Designing a minibinder against the Obg domain

The target is the Obg domain of the GTPase Obg from Chloroflexus aurantiacus. Its site is an exposed strand with neighboring loops. All structures here are computed, and each outcome comes from assessing a modelled interface rather than from measurement.

Target sequence: TDFFDQATIVVRAGNGGNGAATFRREKYVPRGGPNGGDGGRGGHVYLIADPEYNTLLHFRYQRKFVAENGGHGGKNAMHGRNGTDVYVPVPPGTVVRATIDGVTYSVDLARPGQRLLAARGGRGGLGNIHFATSTRQAPRLAELGEPGQELTLELELKML

Starting binder: MSEIEKNIQKEVSKLEGFTAEDALKLLKKDIEEVESSKKSISKRFVIEFKGKTVYIEIKKIIQ

Structure prediction before any mutation:
Amino acid sequence: TDFFDQATIVVRAGNGGNGAATFRREKYVPRGGPNGGDGGRGGHVYLIADPEYNTLLHFRYQRKFVAENGGHGGKNAMHGRNGTDVYVPVPPGTVVRATIDGVTYSVDLARPGQRLLAARGGRGGLGNIHFATSTRQAPRLAELGEPGQELTLELELKML
Amino acid sequence: MSEIEKNIQKEVSKLEGFTAEDALKLLKKDIEEVESSKKSISKRFVIEFKGKTVYIEIKKIIQ
Repeated sequence: TDFFDQATIVVRAGNGGNGAATFRREKYVPRGGPNGGDGGRGGHVYLIADPEYNTLLHFRYQRKFVAENGGHGGKNAMHGRNGTDVYVPVPPGTVVRATIDGVTYSVDLARPGQRLLAARGGRGGLGNIHFATSTRQAPRLAELGEPGQELTLELELKML
Repeated sequence: MSEIEKNIQKEVSKLEGFTAEDALKLLKKDIEEVESSKKSISKRFVIEFKGKTVYIEIKKIIQ
């Protein structure tokens, strides 16, 4: 017996946090060496095959899933906090389709507990502690965090 | 001169007293990473010098 249960959802991973461009405060030195830490990664969005789910009906009430951004880096090489990941449950046997840059991908989440990285969180940006400085007056330089992925997913549940 | 290096030079010229050569040295590893990538990649940076701020994007787009 075949039937289809279908849903369209949007998943948005978190952005990476920015690196910091701070300098140590040293006595009698206007600006010490760089001490800015990295930003944290953005949270990922996963789909997970959860045997407690038998339908896609929960997607009729929530169709957008957003993971937390990574925190920005801080002084004293403080690493930004990684954003919290989001896990979106689907019944085992759900087929997930996405089109990325004109290419369609399809994955069957057939096994209970199987996970799919659906949207990758953005990489945290490097703080200034990572950049070489050979000048007497270093600039404030840091890498900005990478945006997280955002995708539209087509979900299809088949029953045999 | 690569398009990445041209863009850096354009943006850094807005900063008085900080040269494109200085910026290229600081970003050397990131430029090399982007230029050697087999995938599309983008890195964005902020540079502040003597009260002025510029933003640099180092990117490679692969069809």

The binder's first strand pairs with the target's Arg140 to Leu144, and its second helix lies against target Pro139 and Leu141. Each design makes replacements in the parent, the best binder so far, and is ranked against it.

What does Arg44Val + Val46Leu + Glu48Leu + Lys50Glu do, in and just beyond the first strand?

Result: The design ranks far worse and cannot be placed reliably. In the parent, positions 44, 46 and 48 make backbone hydrogen bonds to target Leu144, Ala142 and Arg140. Removing Glu48's salt bridge to Arg140 may contribute, but no replacement is isolated.

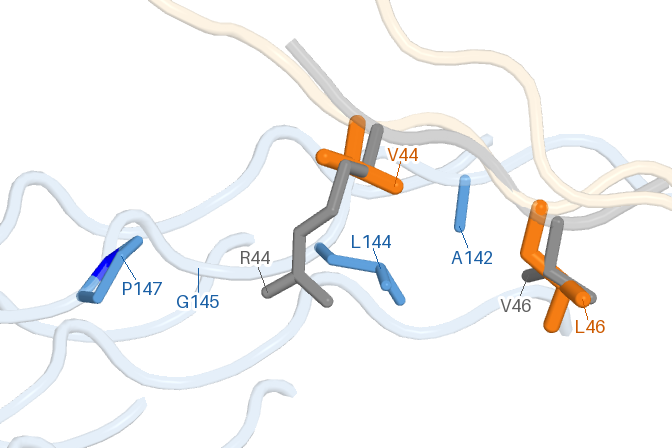
Arg44Val and Val46Leu near target Ala142, Leu144 and Gly145, with old side chains gray, new ones orange and target residues blue. Each close-up shows one of several predicted models, with close polar atoms joined by dashes; a bond that most other predictions lack is treated as absent in the text.

How does Asp22Asn + Leu27Thr + Phe45Trp + Tyr55Phe fare?

Result: It is predicted to be very damaging, leaving no dependable complex. The parent's Leu27 and Phe45 both touch target Leu141, so polar threonine or bulky tryptophan might disrupt this hydrophobic cluster.

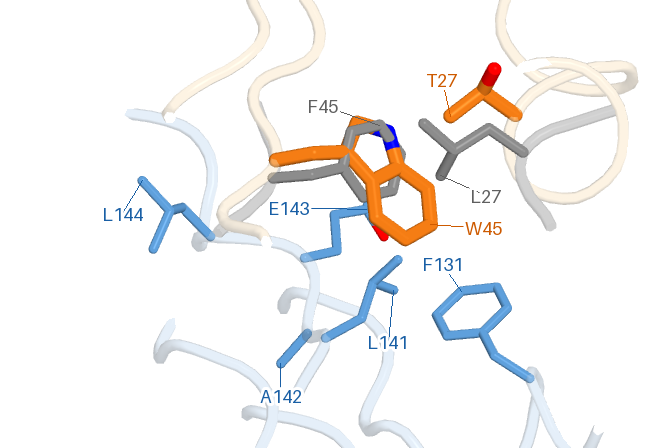
Phe45Trp and Leu27Thr near target Phe131 and Leu141.

What about Phe45Ile alone?

Result: This ranks far worse, and its placement is uncertain. From the first strand, Phe45 reaches target Phe131, Leu141 and Glu143, a surface that shorter, branched isoleucine probably cannot cover.

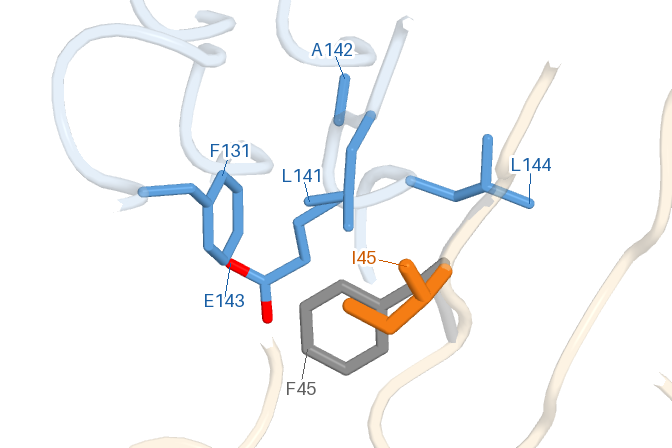
Phe45Ile beside target Phe131, Leu141 and Glu143.

What follows from Leu26Ile, in the second helix?

Result: The replacement is predicted to be tolerated, but is not kept. Isoleucine still meets target Pro139 and exchanges Leu141 for Phe131, perhaps an even hydrophobic trade, although binder Phe45 also loses Leu141.

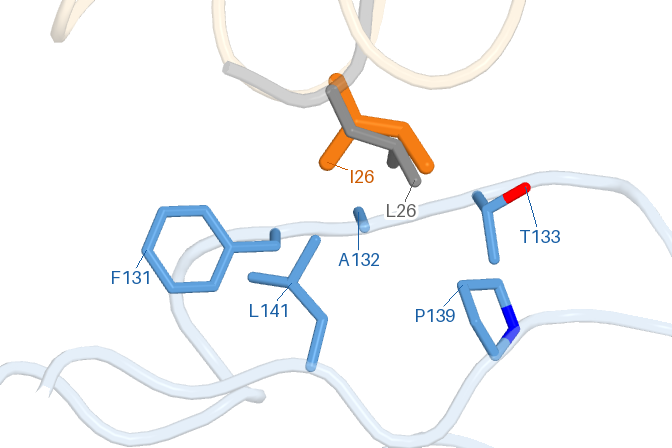
Leu26Ile with target Phe131, Pro139 and Leu141.

How does Lys43Arg, in the first strand, compare?

Result: It ranks better and becomes the parent. Like lysine, arginine sits near the target's positive Arg123, but it also rests against Glu143 and forms a salt bridge there, the likely source of the gain. Binder Leu26 and Leu27 pick up target Thr133 and Phe131, respectively.

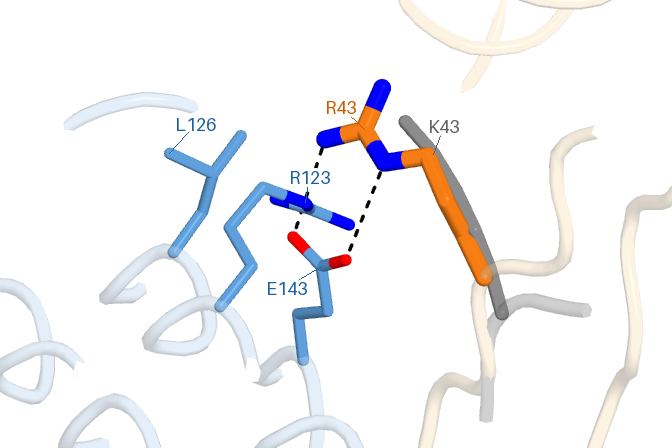
Lys43Arg near target Arg123 and Glu143.

What happens with Leu27Phe + Arg43Tyr + Phe45Leu + Glu48Asp?

Result: The design ranks worse and sits differently on the target. The salt bridges to target Glu143 and Arg140 disappear, as does the backbone bond to Arg140, and binder position 45 retains only Leu141. Any of these losses could matter.

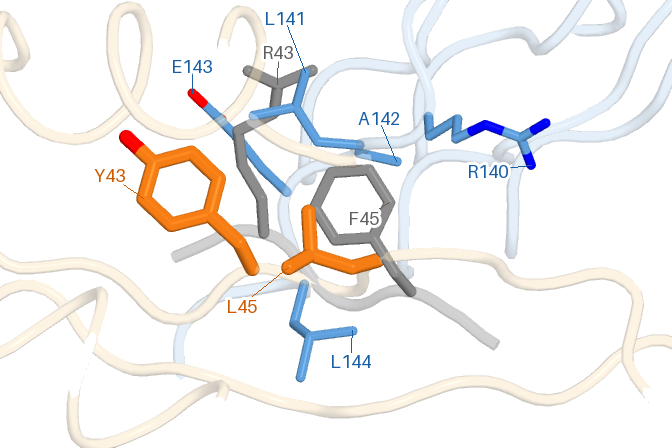
Arg43Tyr and Phe45Leu near target Leu141 and Glu143, with the parent laid onto the new pose.

Where does Leu26Ile + Arg44Pro + Phe49Tyr + Lys50Ala land?

Result: It ranks far worse. Pro44 keeps a backbone bond to target Leu144 but loses arginine's hydrogen bond to Gly145. Proline generally suits strands poorly and Leu26Ile is tolerated in the earlier parent, making Pro44 a plausible but unproven cause.

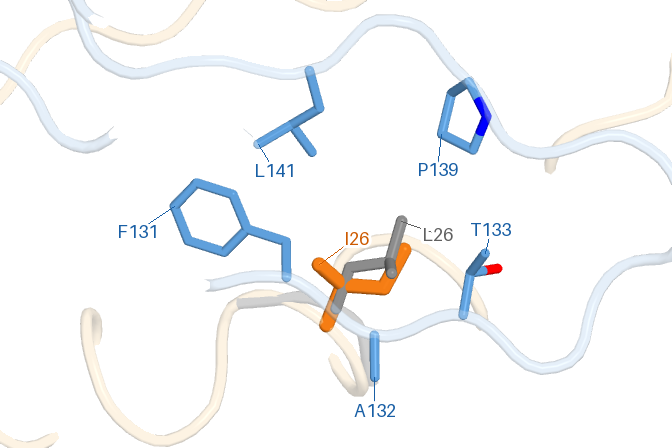
Leu26Ile near target Phe131, Thr133 and Pro139.

What is the effect of Phe45Tyr?

Result: The ranking is about the same, and Phe45 stays. Tyrosine covers the same target residues, Phe131, Leu141 and Glu143, suggesting that their shared six-membered ring is what counts. Binder Asp30 now lies near Glu143, a like charge.

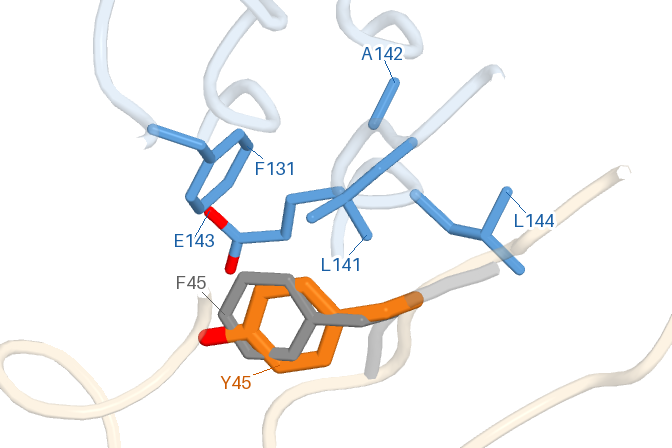
Phe45Tyr beside target Phe131, Leu141 and Glu143.

How does Phe18Tyr + Leu27Ile + Asp30Glu + Arg43Leu turn out?

Result: The combination is predicted to be very damaging, with no trustworthy binding arrangement. Leucine cannot reproduce Arg43's salt bridge to target Glu143, which may explain part of the decline.

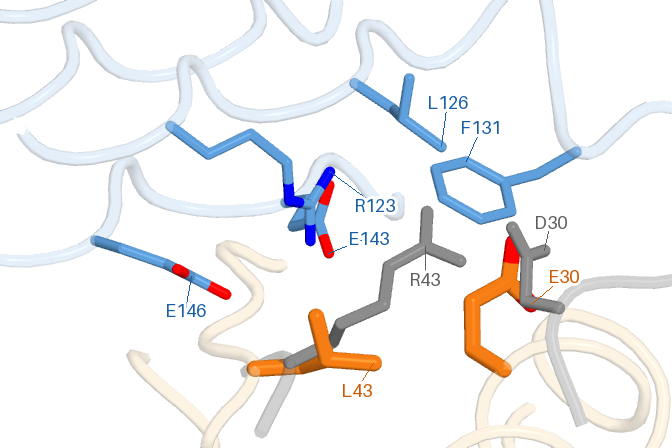
Arg43Leu and Asp30Glu near target Arg123, Phe131 and Glu143.

And Phe18Leu + Leu27Ile + Arg43Glu + Glu48Asp?

Result: It ranks far worse, and its position on the target is unresolved. Glu43 could repel target Glu143, while shorter Asp48 might struggle to reach target Arg140.

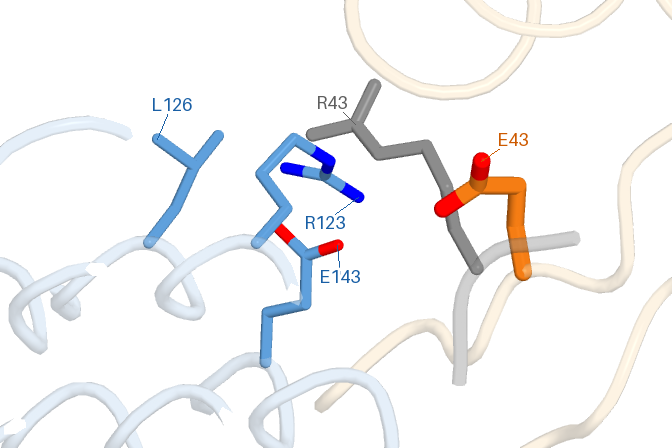
Arg43Glu near target Arg123 and Glu143, with the variant laid onto the parent's pose.

What does Phe45Asn do?

Result: This single replacement is predicted to be very damaging, and no reliable complex emerges. Small, polar asparagine presumably cannot substitute for a ring against target Phe131 and Leu141.

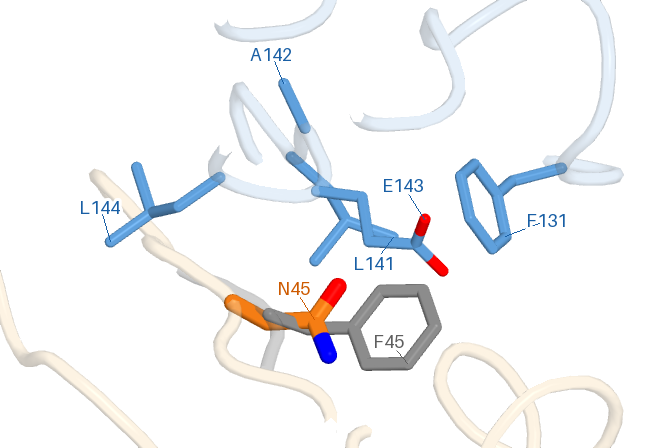
Phe45Asn with target Phe131 and Leu141.

How does the loop replacement Thr19Ser compare?

Result: It is predicted to be tolerated and is not carried forward. Neither side chain contacts the target consistently, and binder Leu26 loses target Thr133 at little apparent cost.

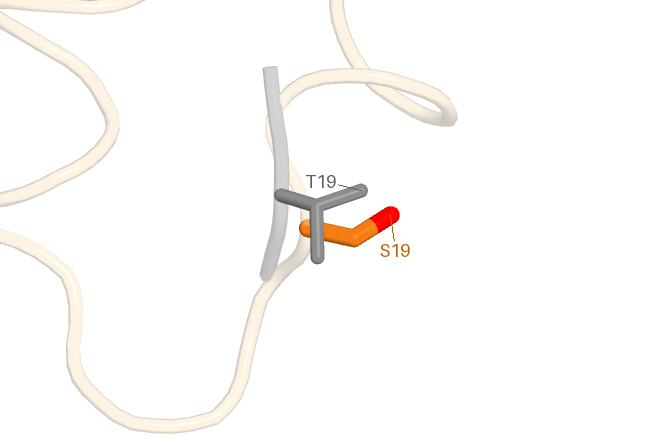
Thr19Ser, with no target residue close enough to draw.

What comes of Asp22Glu + Leu26Met + Ile47Leu + Ile62Val?

Result: The set is predicted to be advantageous, and all four enter the parent. Met26 touches target Phe131, Pro139 and Leu141, giving up Ala132 and Thr133. Leu47, like isoleucine, meets target Pro139 and Leu141. Glu22 grazes target Thr135, and Val62 makes no lasting contact. A better hydrophobic fit is possible, but the contacts do not clearly explain the gain.

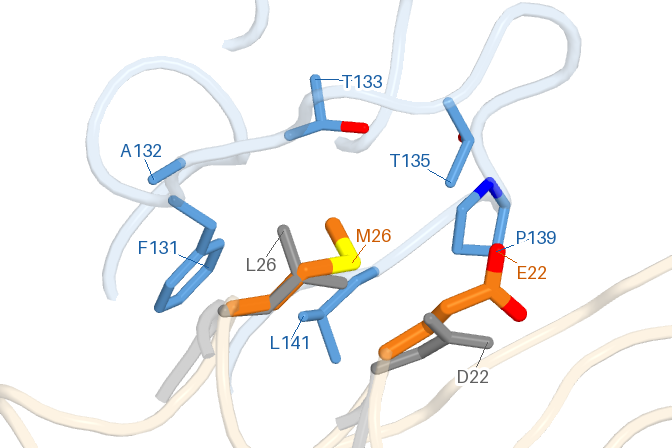
Leu26Met and Asp22Glu near target Phe131, Thr135 and Pro139.

How does Lys25Arg + Asp30Gln + Ser37Ala + Ile58Leu fare?

Result: It ranks better and becomes the parent. In the second helix, Asp30 only brushes target Leu126 and Phe131, whereas Gln30 settles against both, perhaps because a longer, uncharged side chain suits this nonpolar patch. Arg25 skims target Ala132, binder Phe45 gains target Ala142, and Ala37 and Leu58 stay off the interface. No single replacement can be credited.

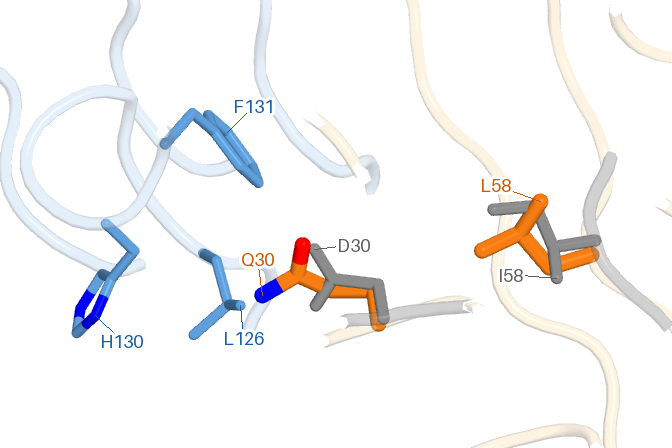
Asp30Gln and Ile58Leu, with target Leu126, His130 and Phe131.

What about Leu27Ile by itself?

Result: It ranks about level with the parent, which keeps Leu27. Isoleucine holds target Phe131 but loses Leu141. A new backbone bond between binder Met26 and target Ala132 may compensate.

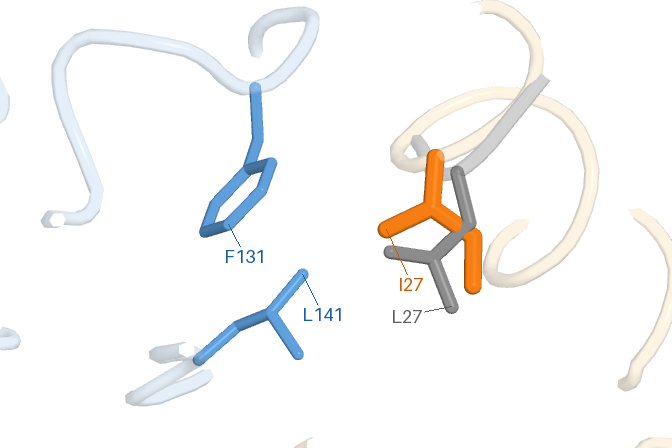
Leu27Ile beside target Phe131 and Leu141.

What happens with Phe18Tyr + Met26Trp + Leu47Val + Phe49Ile?

Result: The design ranks far worse. The first three positions keep their partners, but Ile49 loses phenylalanine's contacts with target Gln137 and Pro139. Binder Glu48 also loses its salt bridge to Arg140, and Leu27 its contact with Leu141, suggesting a wider disturbance.

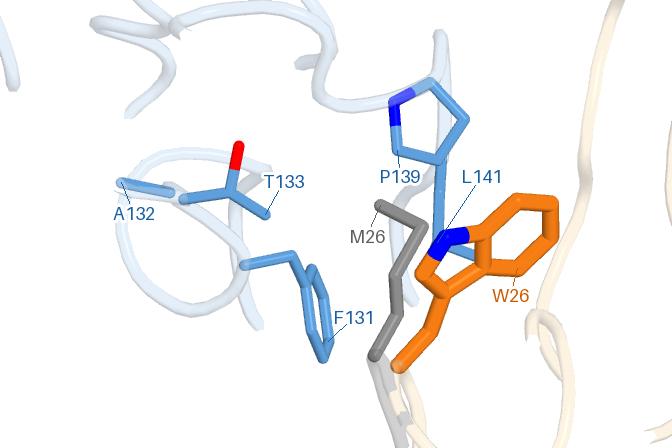
Met26Trp near target Phe131, Pro139 and Leu141.

What is the effect of Leu47Asn, in the first strand?

Result: It is predicted to be very damaging. Asparagine stays against target Pro139 and Leu141 and even adds a hydrogen bond to Arg140's backbone. However, binder Gln30, Phe45 and Phe49 lose target Phe131, Leu141 and Gln137, respectively. Burying a polar amide probably costs more than the new bond returns.

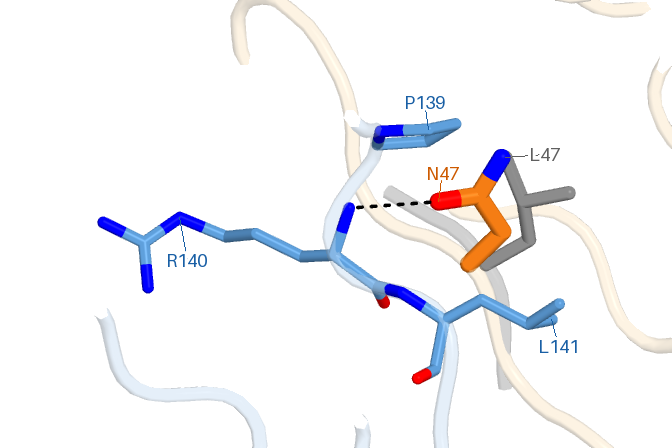
Leu47Asn with target Pro139, Arg140 and Leu141.

Where does Phe18Trp + Arg44Tyr + Glu48Gln + Phe49Tyr land?

Result: It ranks worse. Strand pairing survives, but Tyr44 loses the bond to target Gly145, Gln48 the salt bridge to Arg140, and Tyr49 the contact with Gln137. Trp18 reaches target Thr135 and binder Glu22 hydrogen-bonds to target Ser134, apparently without making up the difference.

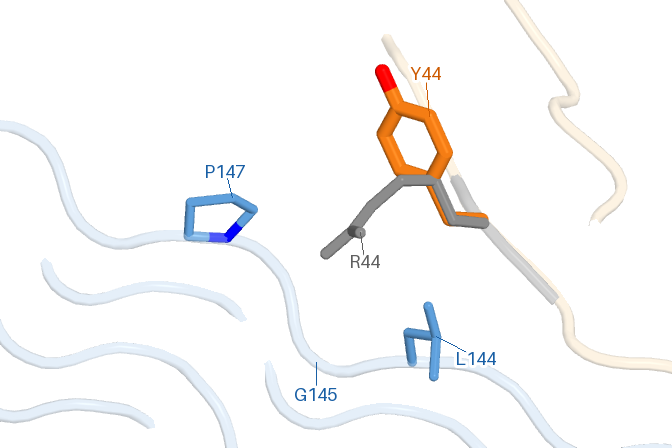
Arg44Tyr near target Leu144, Gly145 and Pro147.

The best design overall carries Asp22Glu + Lys25Arg + Leu26Met + Asp30Gln + Ser37Ala + Lys43Arg + Ile47Leu + Ile58Leu + Ile62Val. It ranks far better than the start, and its interface is predicted with confidence.

Final binder: MSEIEKNIQKEVSKLEGFTAEEALRMLKKQIEEVESAKKSISRRFVLEFKGKTVYIELKKIVQ

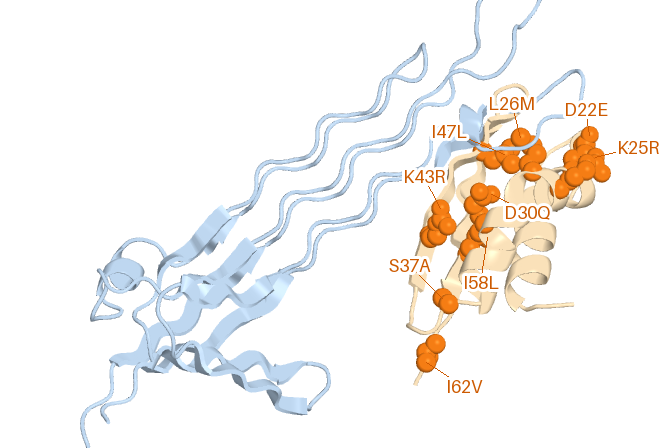
The final complex, with the target pale blue, the binder pale orange and side chains that differ from the start as orange spheres.

For this target, the predictions favor a binder strand whose positions 44, 46 and 48 pair with the backbone of target Leu144, Ala142 and Arg140. Along it, they favor phenylalanine or tyrosine at 45 and leucine or isoleucine at 47, flanked by salt bridges from Arg43 to target Glu143 and from Glu48 to target Arg140. Support for Glu48, Arg44 and Phe49 comes only from combined replacements.

On the helix, the predictions favor nonpolar side chains at 26 and 27, covering target Phe131, Pro139 and Leu141, and possibly glutamine at 30. They argue against isoleucine or asparagine at 45 and asparagine at 47, and, less directly, against proline in the pairing strand or removal of either salt bridge.